How does a small helical protein grip a surface where oily and charged side chains lie side by side? The site on this target, apoptosis inhibitor 5 from Striga asiatica, is mostly helical and mixes leucines and phenylalanines with serines, lysines and acids. Covering nonpolar groups releases water favorably, but covering polar ones is costly unless they find new partners.

Target: MAGSHASEAYLARLHASAFGKAVGSAQMIPKFFKHFPELSEQALDQHISLCEDEELGVLVQAIRGLPLFCKDTPEHLVKIVDILGQLLIAGDIVERDAVHKALTTLLRQDVKSKF

Starting binder, 74 residues: GLEELIDYYENGAKTSEEKLYALLEIISVLFDELEELGEELEEGIDEEEVMAAMRIIFKMFLETVGAIQRAKRQ

In silico complex, binder last:
Amino acid sequence: MAGSHASEAYLARLHASAFGKAVGSAQMIPKFFKHFPELSEQALDQHISLCEDEELGVLVQAIRGLPLFCKDTPEHLVKIVDILGQLLIAGDIVERDAVHKALTTLLRQDVKSKF
Amino acid sequence: GLEELIDYYENGAKTSEEKLYALLEIISVLFDELEELGEELEEGIDEEEVMAAMRIIFKMFLETVGAIQRAKRQ
Repeated sequence: MAGSHASEAYLARLHASAFGKAVGSAQMIPKFFKHFPELSEQALDQHISLCEDEELGVLVQAIRGLPLFCKDTPEHLVKIVDILGQLLIAGDIVERDAVHKALTTLLRQDVKSKF
Repeated sequence: GLEELIDYYENGAKTSEEKLYALLEIISVLFDELEELGEELEEGIDEEEVMAAMRIIFKMFLETVGAIQRAKRQ
């Protein structure tokens, strides 16, 4: 097989994998940000941009991940609540459902931490 | 594998979007490998070295995501 044909098949797989990885990015950022405090603000800013993504799968996953930024990092709580509020007001039905689920998760985390 | 992704990034990808896709895939592959290596941390692997590598990868990943998202807003 010519190298250019192998490269094209590889590019097709790469493109499909990169799309799936955009959804995975929304899962990955909240998982690791607390291990790298010097990157925490940048991580949150990028995650918020995923909450505004045009692709529904990406934005829903990103919204679901917002509570993780508050779990052990209360300094983010005000910003996260503000963003959830903006999405609740401006978002369509799918976004508002994701926001409702994120708020429920956030409340469960708060009850758990108070014991 | 990873060699093909790096070759594509260096020699095949022409547009910024193609380069960003390649970087995202490279970071994802390295992240998966580091997750597997992290499981081996219980077997005496140098945790500090693994975490230093992951920080670099995570920073590149965040910059790649930012570049993609900025391009979408244009």

All structures and effects here come from a prediction model, not from measurement, and real binding may differ. The model cannot place the starting binder with confidence. Each design adds mutations to the parent sequence, the best so far, and is compared with it. Mutations always refer to the binder.

## Design 1

What does R55G+F61Y+Q69V+K72Q do to the third helix's prospects?

Prediction: The design is disfavored by the calculation. Neither it nor its parent docks reliably, so contacts cannot explain the difference.

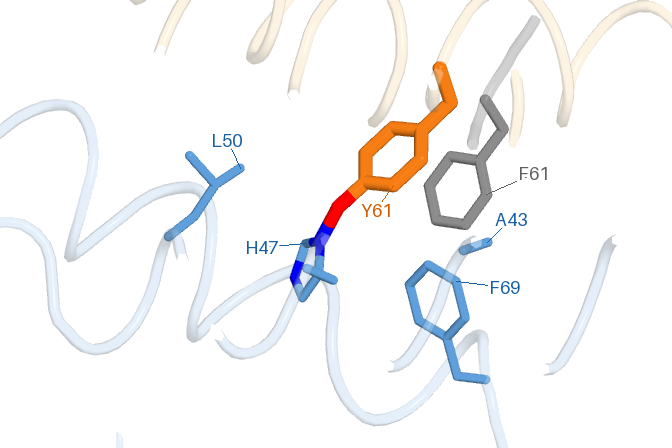
F61Y near target Ala43, His47 and Leu50, with the old binder laid onto the new pose; close-ups show old side chains gray, new ones orange and target residues blue. Here and below, any dashes link polar atoms that lie close in one sampled model; some don't hold up in repeat predictions, and the text doesn't count them.

## Design 2

What if the second helix trades hydrophobic residues for polar ones, through L24N+I27H?

Prediction: Computed binding goes up sharply, and this becomes the parent sequence. A defined pose appears, with binder His27 lying against target Lys21 and hydrogen bonding to target Ser25, while binder Asn24 grazes target Ala18. A directional bond, which isoleucine's side chain cannot make, may help fix the helix in place, though the mutations are not tested separately.

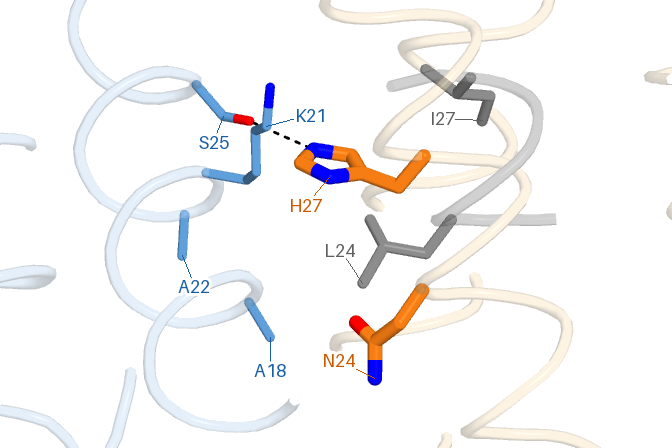
L24N+I27H near target Ala18, Lys21 and Ser25, with the old binder laid onto the new pose.

## Design 3

How does the new parent respond to E25I+M51T+K59T+R73S?

Prediction: Computed binding holds about level, and the parent stays. Binder Thr51 keeps methionine's contact with target Phe36 but not His35, and binder Thr59 barely reaches target Leu39. Binder position 25 loses its faint touch on target Leu14, and 73 its salt bridge to target Glu52. These contacts seem peripheral.

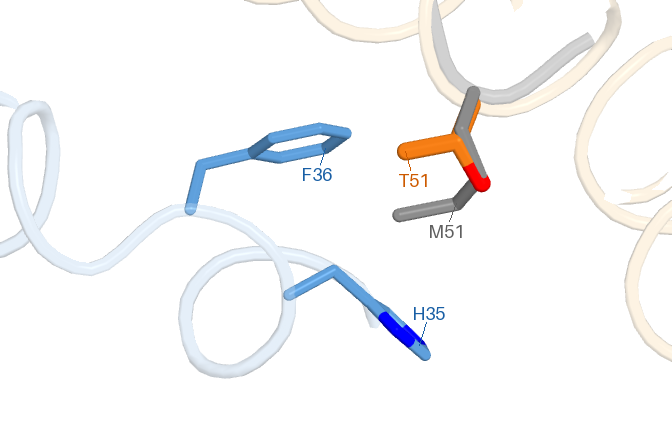
M51T beside target His35 and Phe36.

## Design 4

Can the third helix's aromatic rings be made more polar, with F58H+F61Y?

Prediction: The modelled interface deteriorates badly. Binder Phe58 nestles among target Ile29, Phe32, Phe33, Phe36 and Ala43; histidine retains only Phe32 and Phe36. Binder Tyr61 adds a hydrogen bond to target Ser25, but second-helix contacts with target Lys21 and Met28 fall away. A smaller, polar ring probably suits the oily pocket poorly.

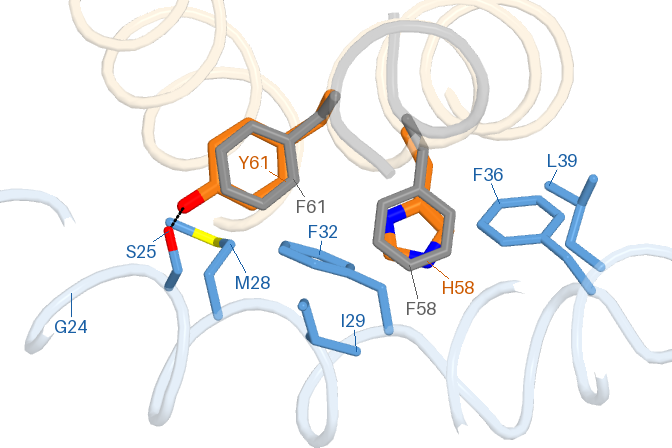
F58H+F61Y among target Ser25, Met28, Ile29, Phe32 and Phe36.

## Design 5

What follows from a charge reversal and a larger side chain, R55E+V65Y?

Prediction: By the model, this design is far less likely to bind, and it has no dependable pose. In the parent, binder Arg55 pairs with target Glu38 and binder Val65 rests on target Leu50. Glutamate could repel Glu38, and tyrosine could crowd Leu50; either might be responsible.

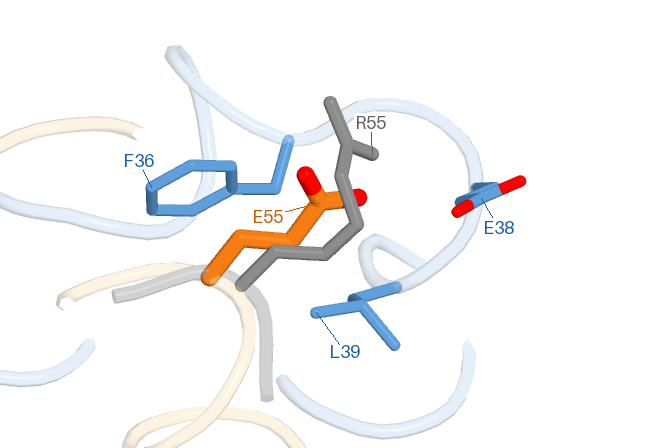
R55E near target Phe36, Glu38 and Leu39.

## Design 6

Is there room for tryptophans, as in F31W+F61W?

Prediction: Computed binding goes down. Binder Trp31 loses phenylalanine's contact with target Lys21. Binder Trp61 reaches target Ile29, which binder Phe58 no longer touches, and binder Asp32 loses its salt bridge to target Lys21. Despite new packing on target Leu11 and Leu14, the larger rings may displace useful neighbors.

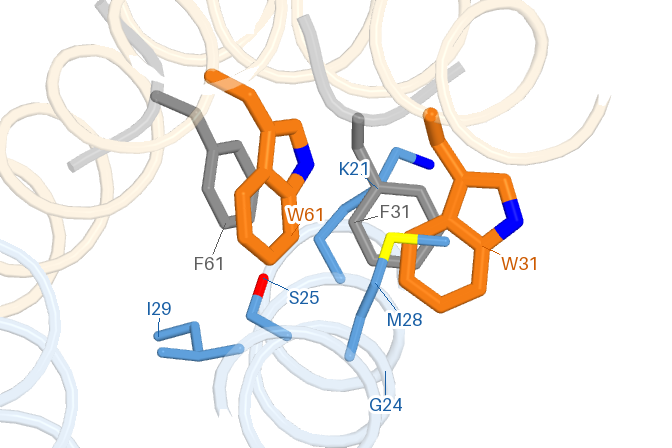
F31W+F61W beside target Lys21, Ser25, Met28 and Ile29.

## Design 7

What about Y21V+M51Y+G66N+Q69P, spread along the interface?

Prediction: The calculation disfavors it. Binder Tyr51 and Asn66 make side-chain hydrogen bonds to target His35 and Gln46, respectively. However, binder Val21 cannot keep tyrosine's bond to target Tyr10, and binder Pro69 gives up glutamine's contacts with target Ser49, Leu50 and Asp53. Proline also lacks the backbone NH a helix uses, so the losses plausibly outweigh the gains.

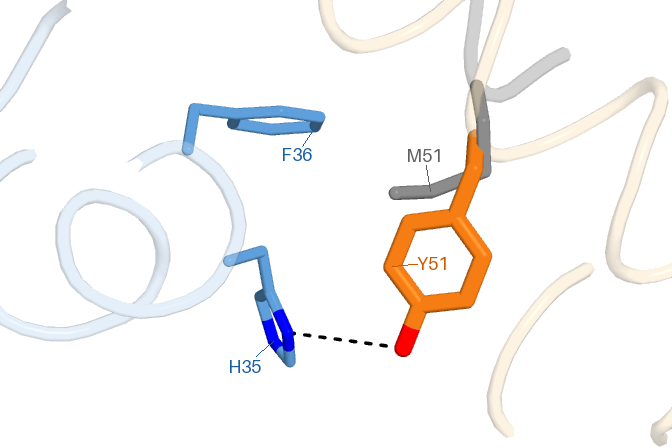
M51Y beside target His35 and Phe36.

## Design 8

How does E35Q+G38K+F58D+F61L fare?

Prediction: Computed binding drops steeply, and the model can no longer settle on a pose. Binder Asp58 would bring a charge into the target's phenylalanine cluster, the likeliest culprit. Still, binder positions 35 and 61, previously against target Met28, and 38, near target Phe32, change too.

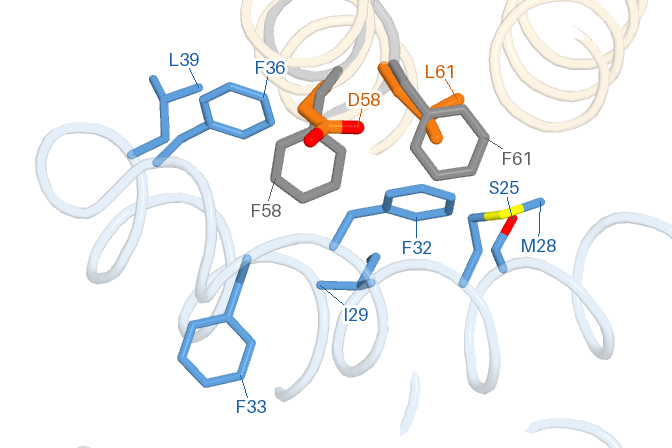
F58D+F61L laid onto the earlier pose, among target Met28, Ile29, Phe32, Phe33 and Phe36.

## Design 9

Does removing third-helix charges with E63F+R73Q matter?

Prediction: The modelled interface is essentially as good as before, and the parent stays. Binder Phe63 only brushes target Gln42, as glutamate did. Binder Gln73 drops the salt bridge to target Glu52; as in design 3, that pairing looks dispensable, perhaps because water competes for it.

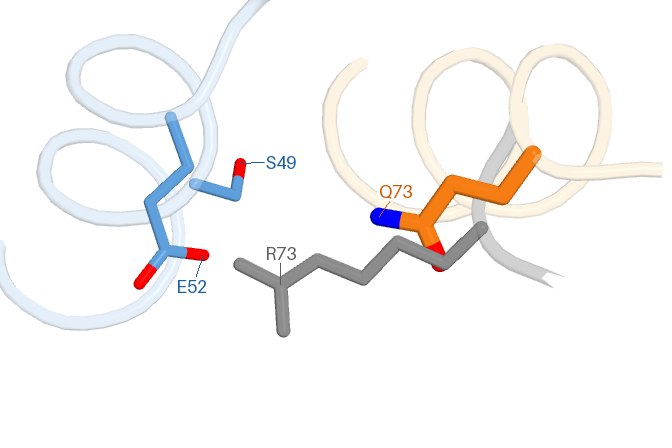
R73Q near target Ser49 and Glu52.

## Design 10

Where does Y21W+E25Q+F31K+L62A lead?

Prediction: It is strongly disfavored by the calculation. Binder Leu62 spans target Ile29, Gln42, Ala43 and Gln46, whereas alanine reaches only Gln46, probably leaving a cavity. Binder Trp21 loses the bond to target Tyr10, Gln25 makes no lasting contact, and Lys31 replaces a packed ring with a positive charge near target Lys21. The blame may be shared.

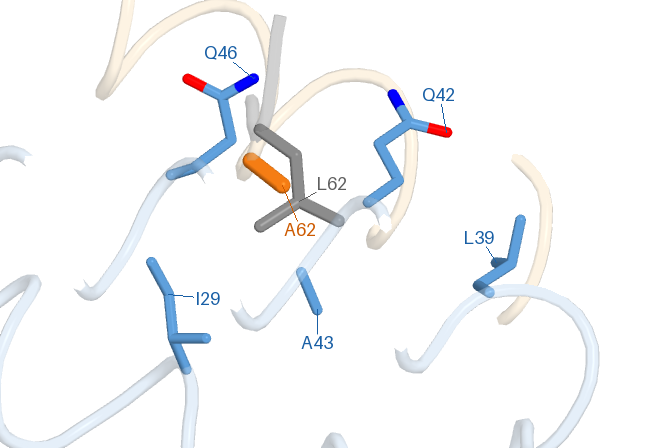
L62A among target Ile29, Gln42, Ala43 and Gln46.

## Design 11

What happens when E42N+R55Y puts a ring in place of arginine?

Prediction: Computed binding hardly moves, so the parent stays. Binder Tyr55 forfeits the salt bridge to target Glu38 but lies against target Phe36 and Leu39, which may compensate. Binder Asn42 loses only a glancing contact with target Lys31. The bridge's absence alone therefore seems unlikely to explain design 5.

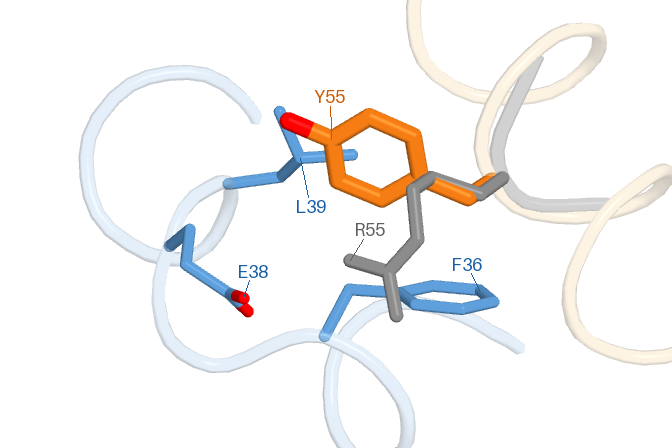
R55Y beside target Phe36, Glu38 and Leu39.

## Design 12

What comes of Y21E+F31S+E35D+A71V, which removes aromatic rings from the second helix?

Prediction: The modelled interface improves, and this becomes the parent sequence. Binder Glu21 preserves the hydrogen bond to target Tyr10, and binder Asp35 adds a salt bridge to target Lys31 while still touching Met28. Binder Ser31 barely meets the target, and Val71 has no steady contact.

Binder Glu17 now packs on target Leu11 and Leu14, and binder Leu20 on target Leu14, suggesting that the helix settles differently. The disfavored design 6 gains those contacts too, so they are not the whole explanation, and no single mutation can be credited.

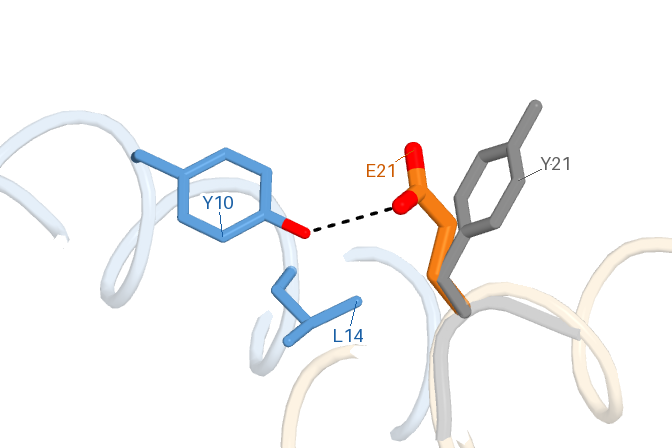
Y21E beside target Tyr10 and Leu14, with the old binder laid onto the new pose.

## Design 13

How does that helix take new rings elsewhere, with E17Y+E18T+L20Y+D35F?

Prediction: Binding becomes less likely, by the model. Binder Tyr17 leaves target Leu11 and Leu14, while binder Phe35 loses the bridge to target Lys31 and barely meets Met28. Binder Tyr20 merely matches leucine's contacts, and Thr18 stays clear of the target. The added bulk apparently buys little packing.

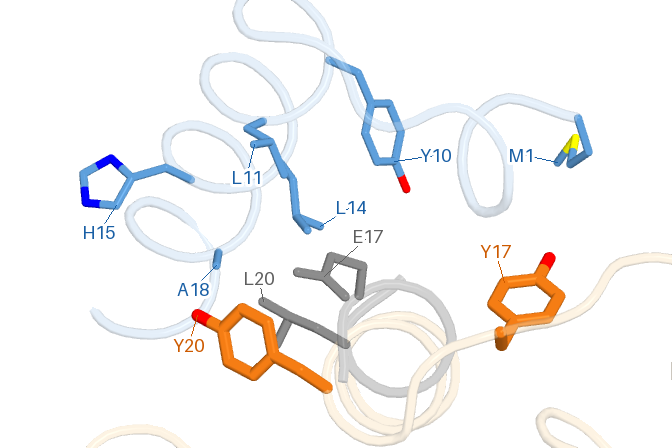
E17Y+L20Y near target Leu11, Leu14 and Ala18.

## Design 14

What is the effect of the milder D35Q+K59R?

Prediction: The calculation has no real preference, and the parent stays. Binder Gln35 keeps target Met28 without the bridge to Lys31; binder Arg59 keeps target Leu39 without the hydrogen bond to Gln42. Neither polar link appears essential.

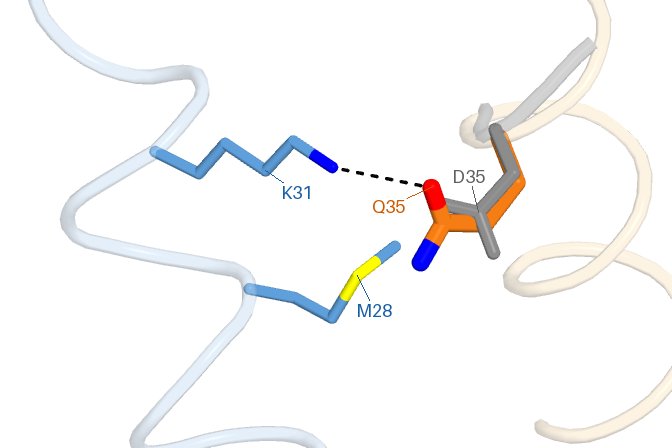
D35Q beside target Met28 and Lys31.

## Design 15

Can arginine and glutamine stand in, through E17R+H27Q?

Prediction: Computed binding falls. Binder Gln27 still bonds to target Ser25 but misses histidine's bond to the backbone of target Lys21. Binder Arg17 barely reaches target Leu11, binder Leu20 lets go of target Leu14 and Ala18, and binder Glu21 loses target Tyr10. This end of the helix seems to loosen.

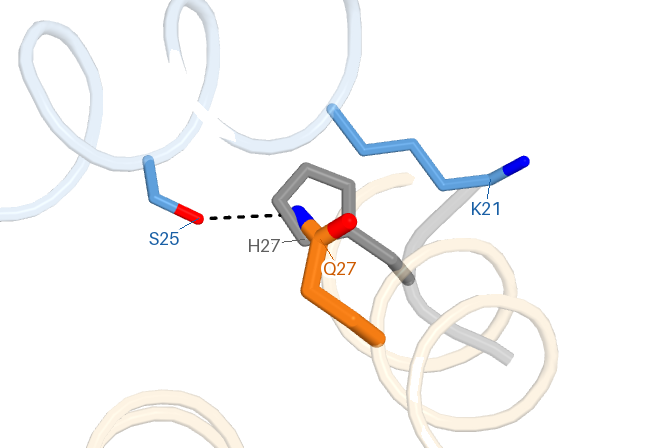
H27Q beside target Lys21 and Ser25.

## Design 16

What do isoleucines and a glutamine bring in E17I+H27I+M51I+G66Q?

Prediction: The modelled interface deteriorates. Binder Ile27 touches target Lys21 but makes neither of histidine's hydrogen bonds. Binder Ile17 keeps target Leu11 without Leu14, and binder Ile51 only skims target Phe36. New packing of binder Gln66 on target Gln46 apparently cannot make up for these losses.

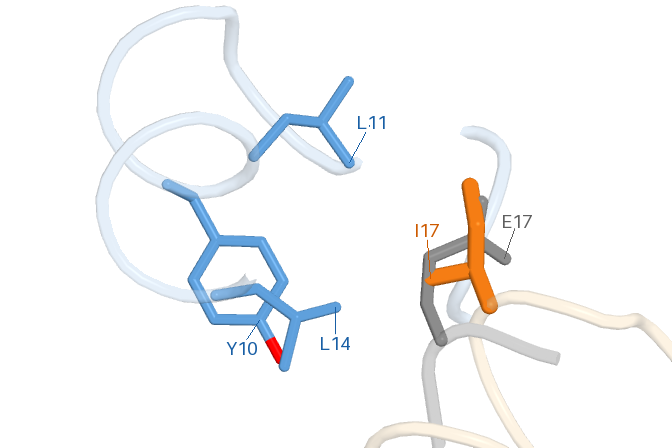
E17I near target Tyr10, Leu11 and Leu14.

## Design 17

Does L41F+K59H shift the balance?

Prediction: The design is about as likely to bind as its parent, by the model, and is not carried forward. Binder Phe41 sits more fully against target His35. Binder His59 keeps target Leu39 but loses the bond to target Gln42, which binder Glu63 takes up. The exchanges may simply cancel.

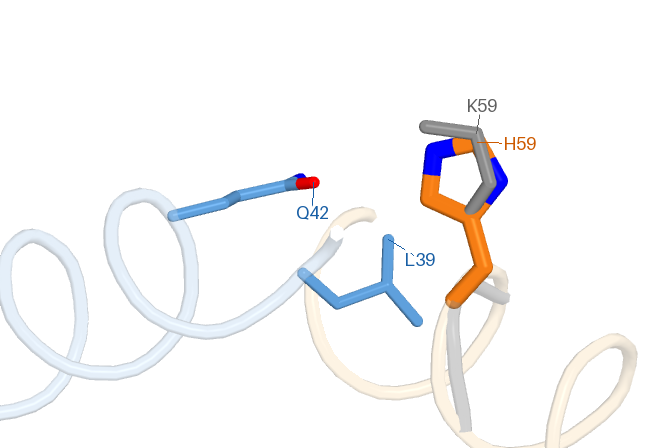
K59H beside target Leu39 and Gln42.

## Design 18

What if N24F+H27F places phenylalanines against the target?

Prediction: Computed binding goes down dramatically, and no reliable pose remains. In the parent, binder Asn24 fits against target Ser17, Ala18 and Lys21, and binder His27 bonds to target Lys21 and Ser25. Phenylalanine side chains offer no such bonds and may be too large here.

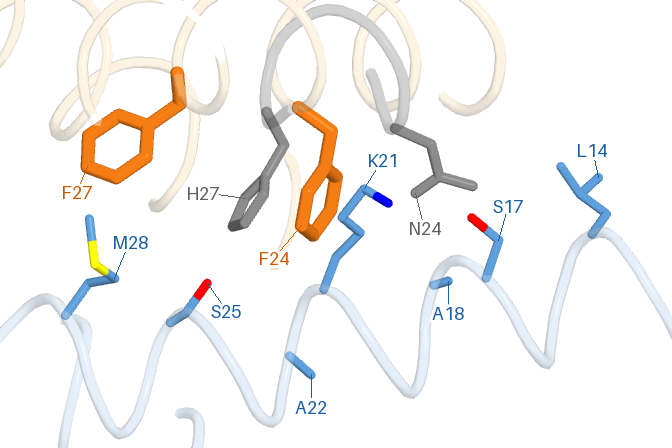
N24F+H27F laid onto the earlier pose, near target Ser17, Ala18, Lys21 and Ser25.

## What the target wants

The best sequence is design 12, carrying L24N+I27H together with Y21E+F31S+E35D+A71V. It has a confidently modelled interface and is predicted to be far more likely to bind than the start.

Final binder: GLEELIDYYENGAKTSEEKLEALNEIHSVLSDELDELGEELEEGIDEEEVMAAMRIIFKMFLETVGAIQRVKRQ

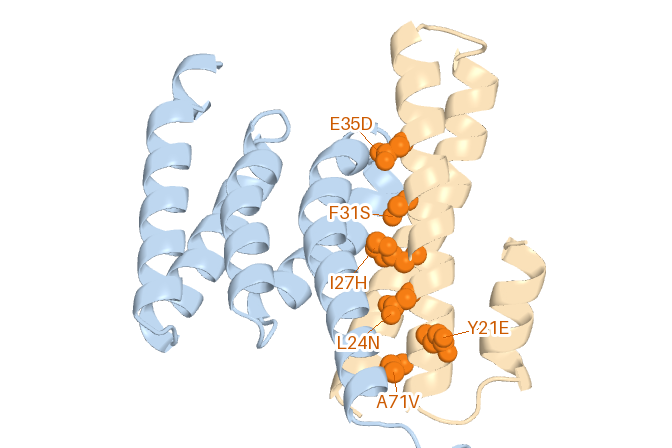
The final complex, with the target pale blue, the binder pale orange and side chains that differ from the start as orange spheres.

Because mutations arrive in groups, each preference is an inference. On the binder's third helix, the predictions favor a hydrophobic core: Phe58 in the pocket of target Ile29, Phe32, Phe33 and Phe36, with Phe61 on target Met28, Leu62 on target Ile29 and Ala43, and Val65 on target Leu50. Binder Leu34 and Met54, never varied, also cover target Phe32.

On the second helix, they favor compact, polar Asn24 and hydrogen-bonding His27 facing the target stretch from Ser17 to Ser25. Binder Glu17 and Leu20 cover the target's Leu11 and Leu14 patch, and binder position 21 appears to benefit from bonding to target Tyr10. Binder positions 59, 63 and 73 are tolerant, and individual outlying salt bridges seem optional.

The predictions argue against polarity or charge at binder position 58, shrinking 62, bulkier rings at 61 or 65, proline at 69, an acid at 55 facing target Glu38, and hydrophobic side chains at both 24 and 27.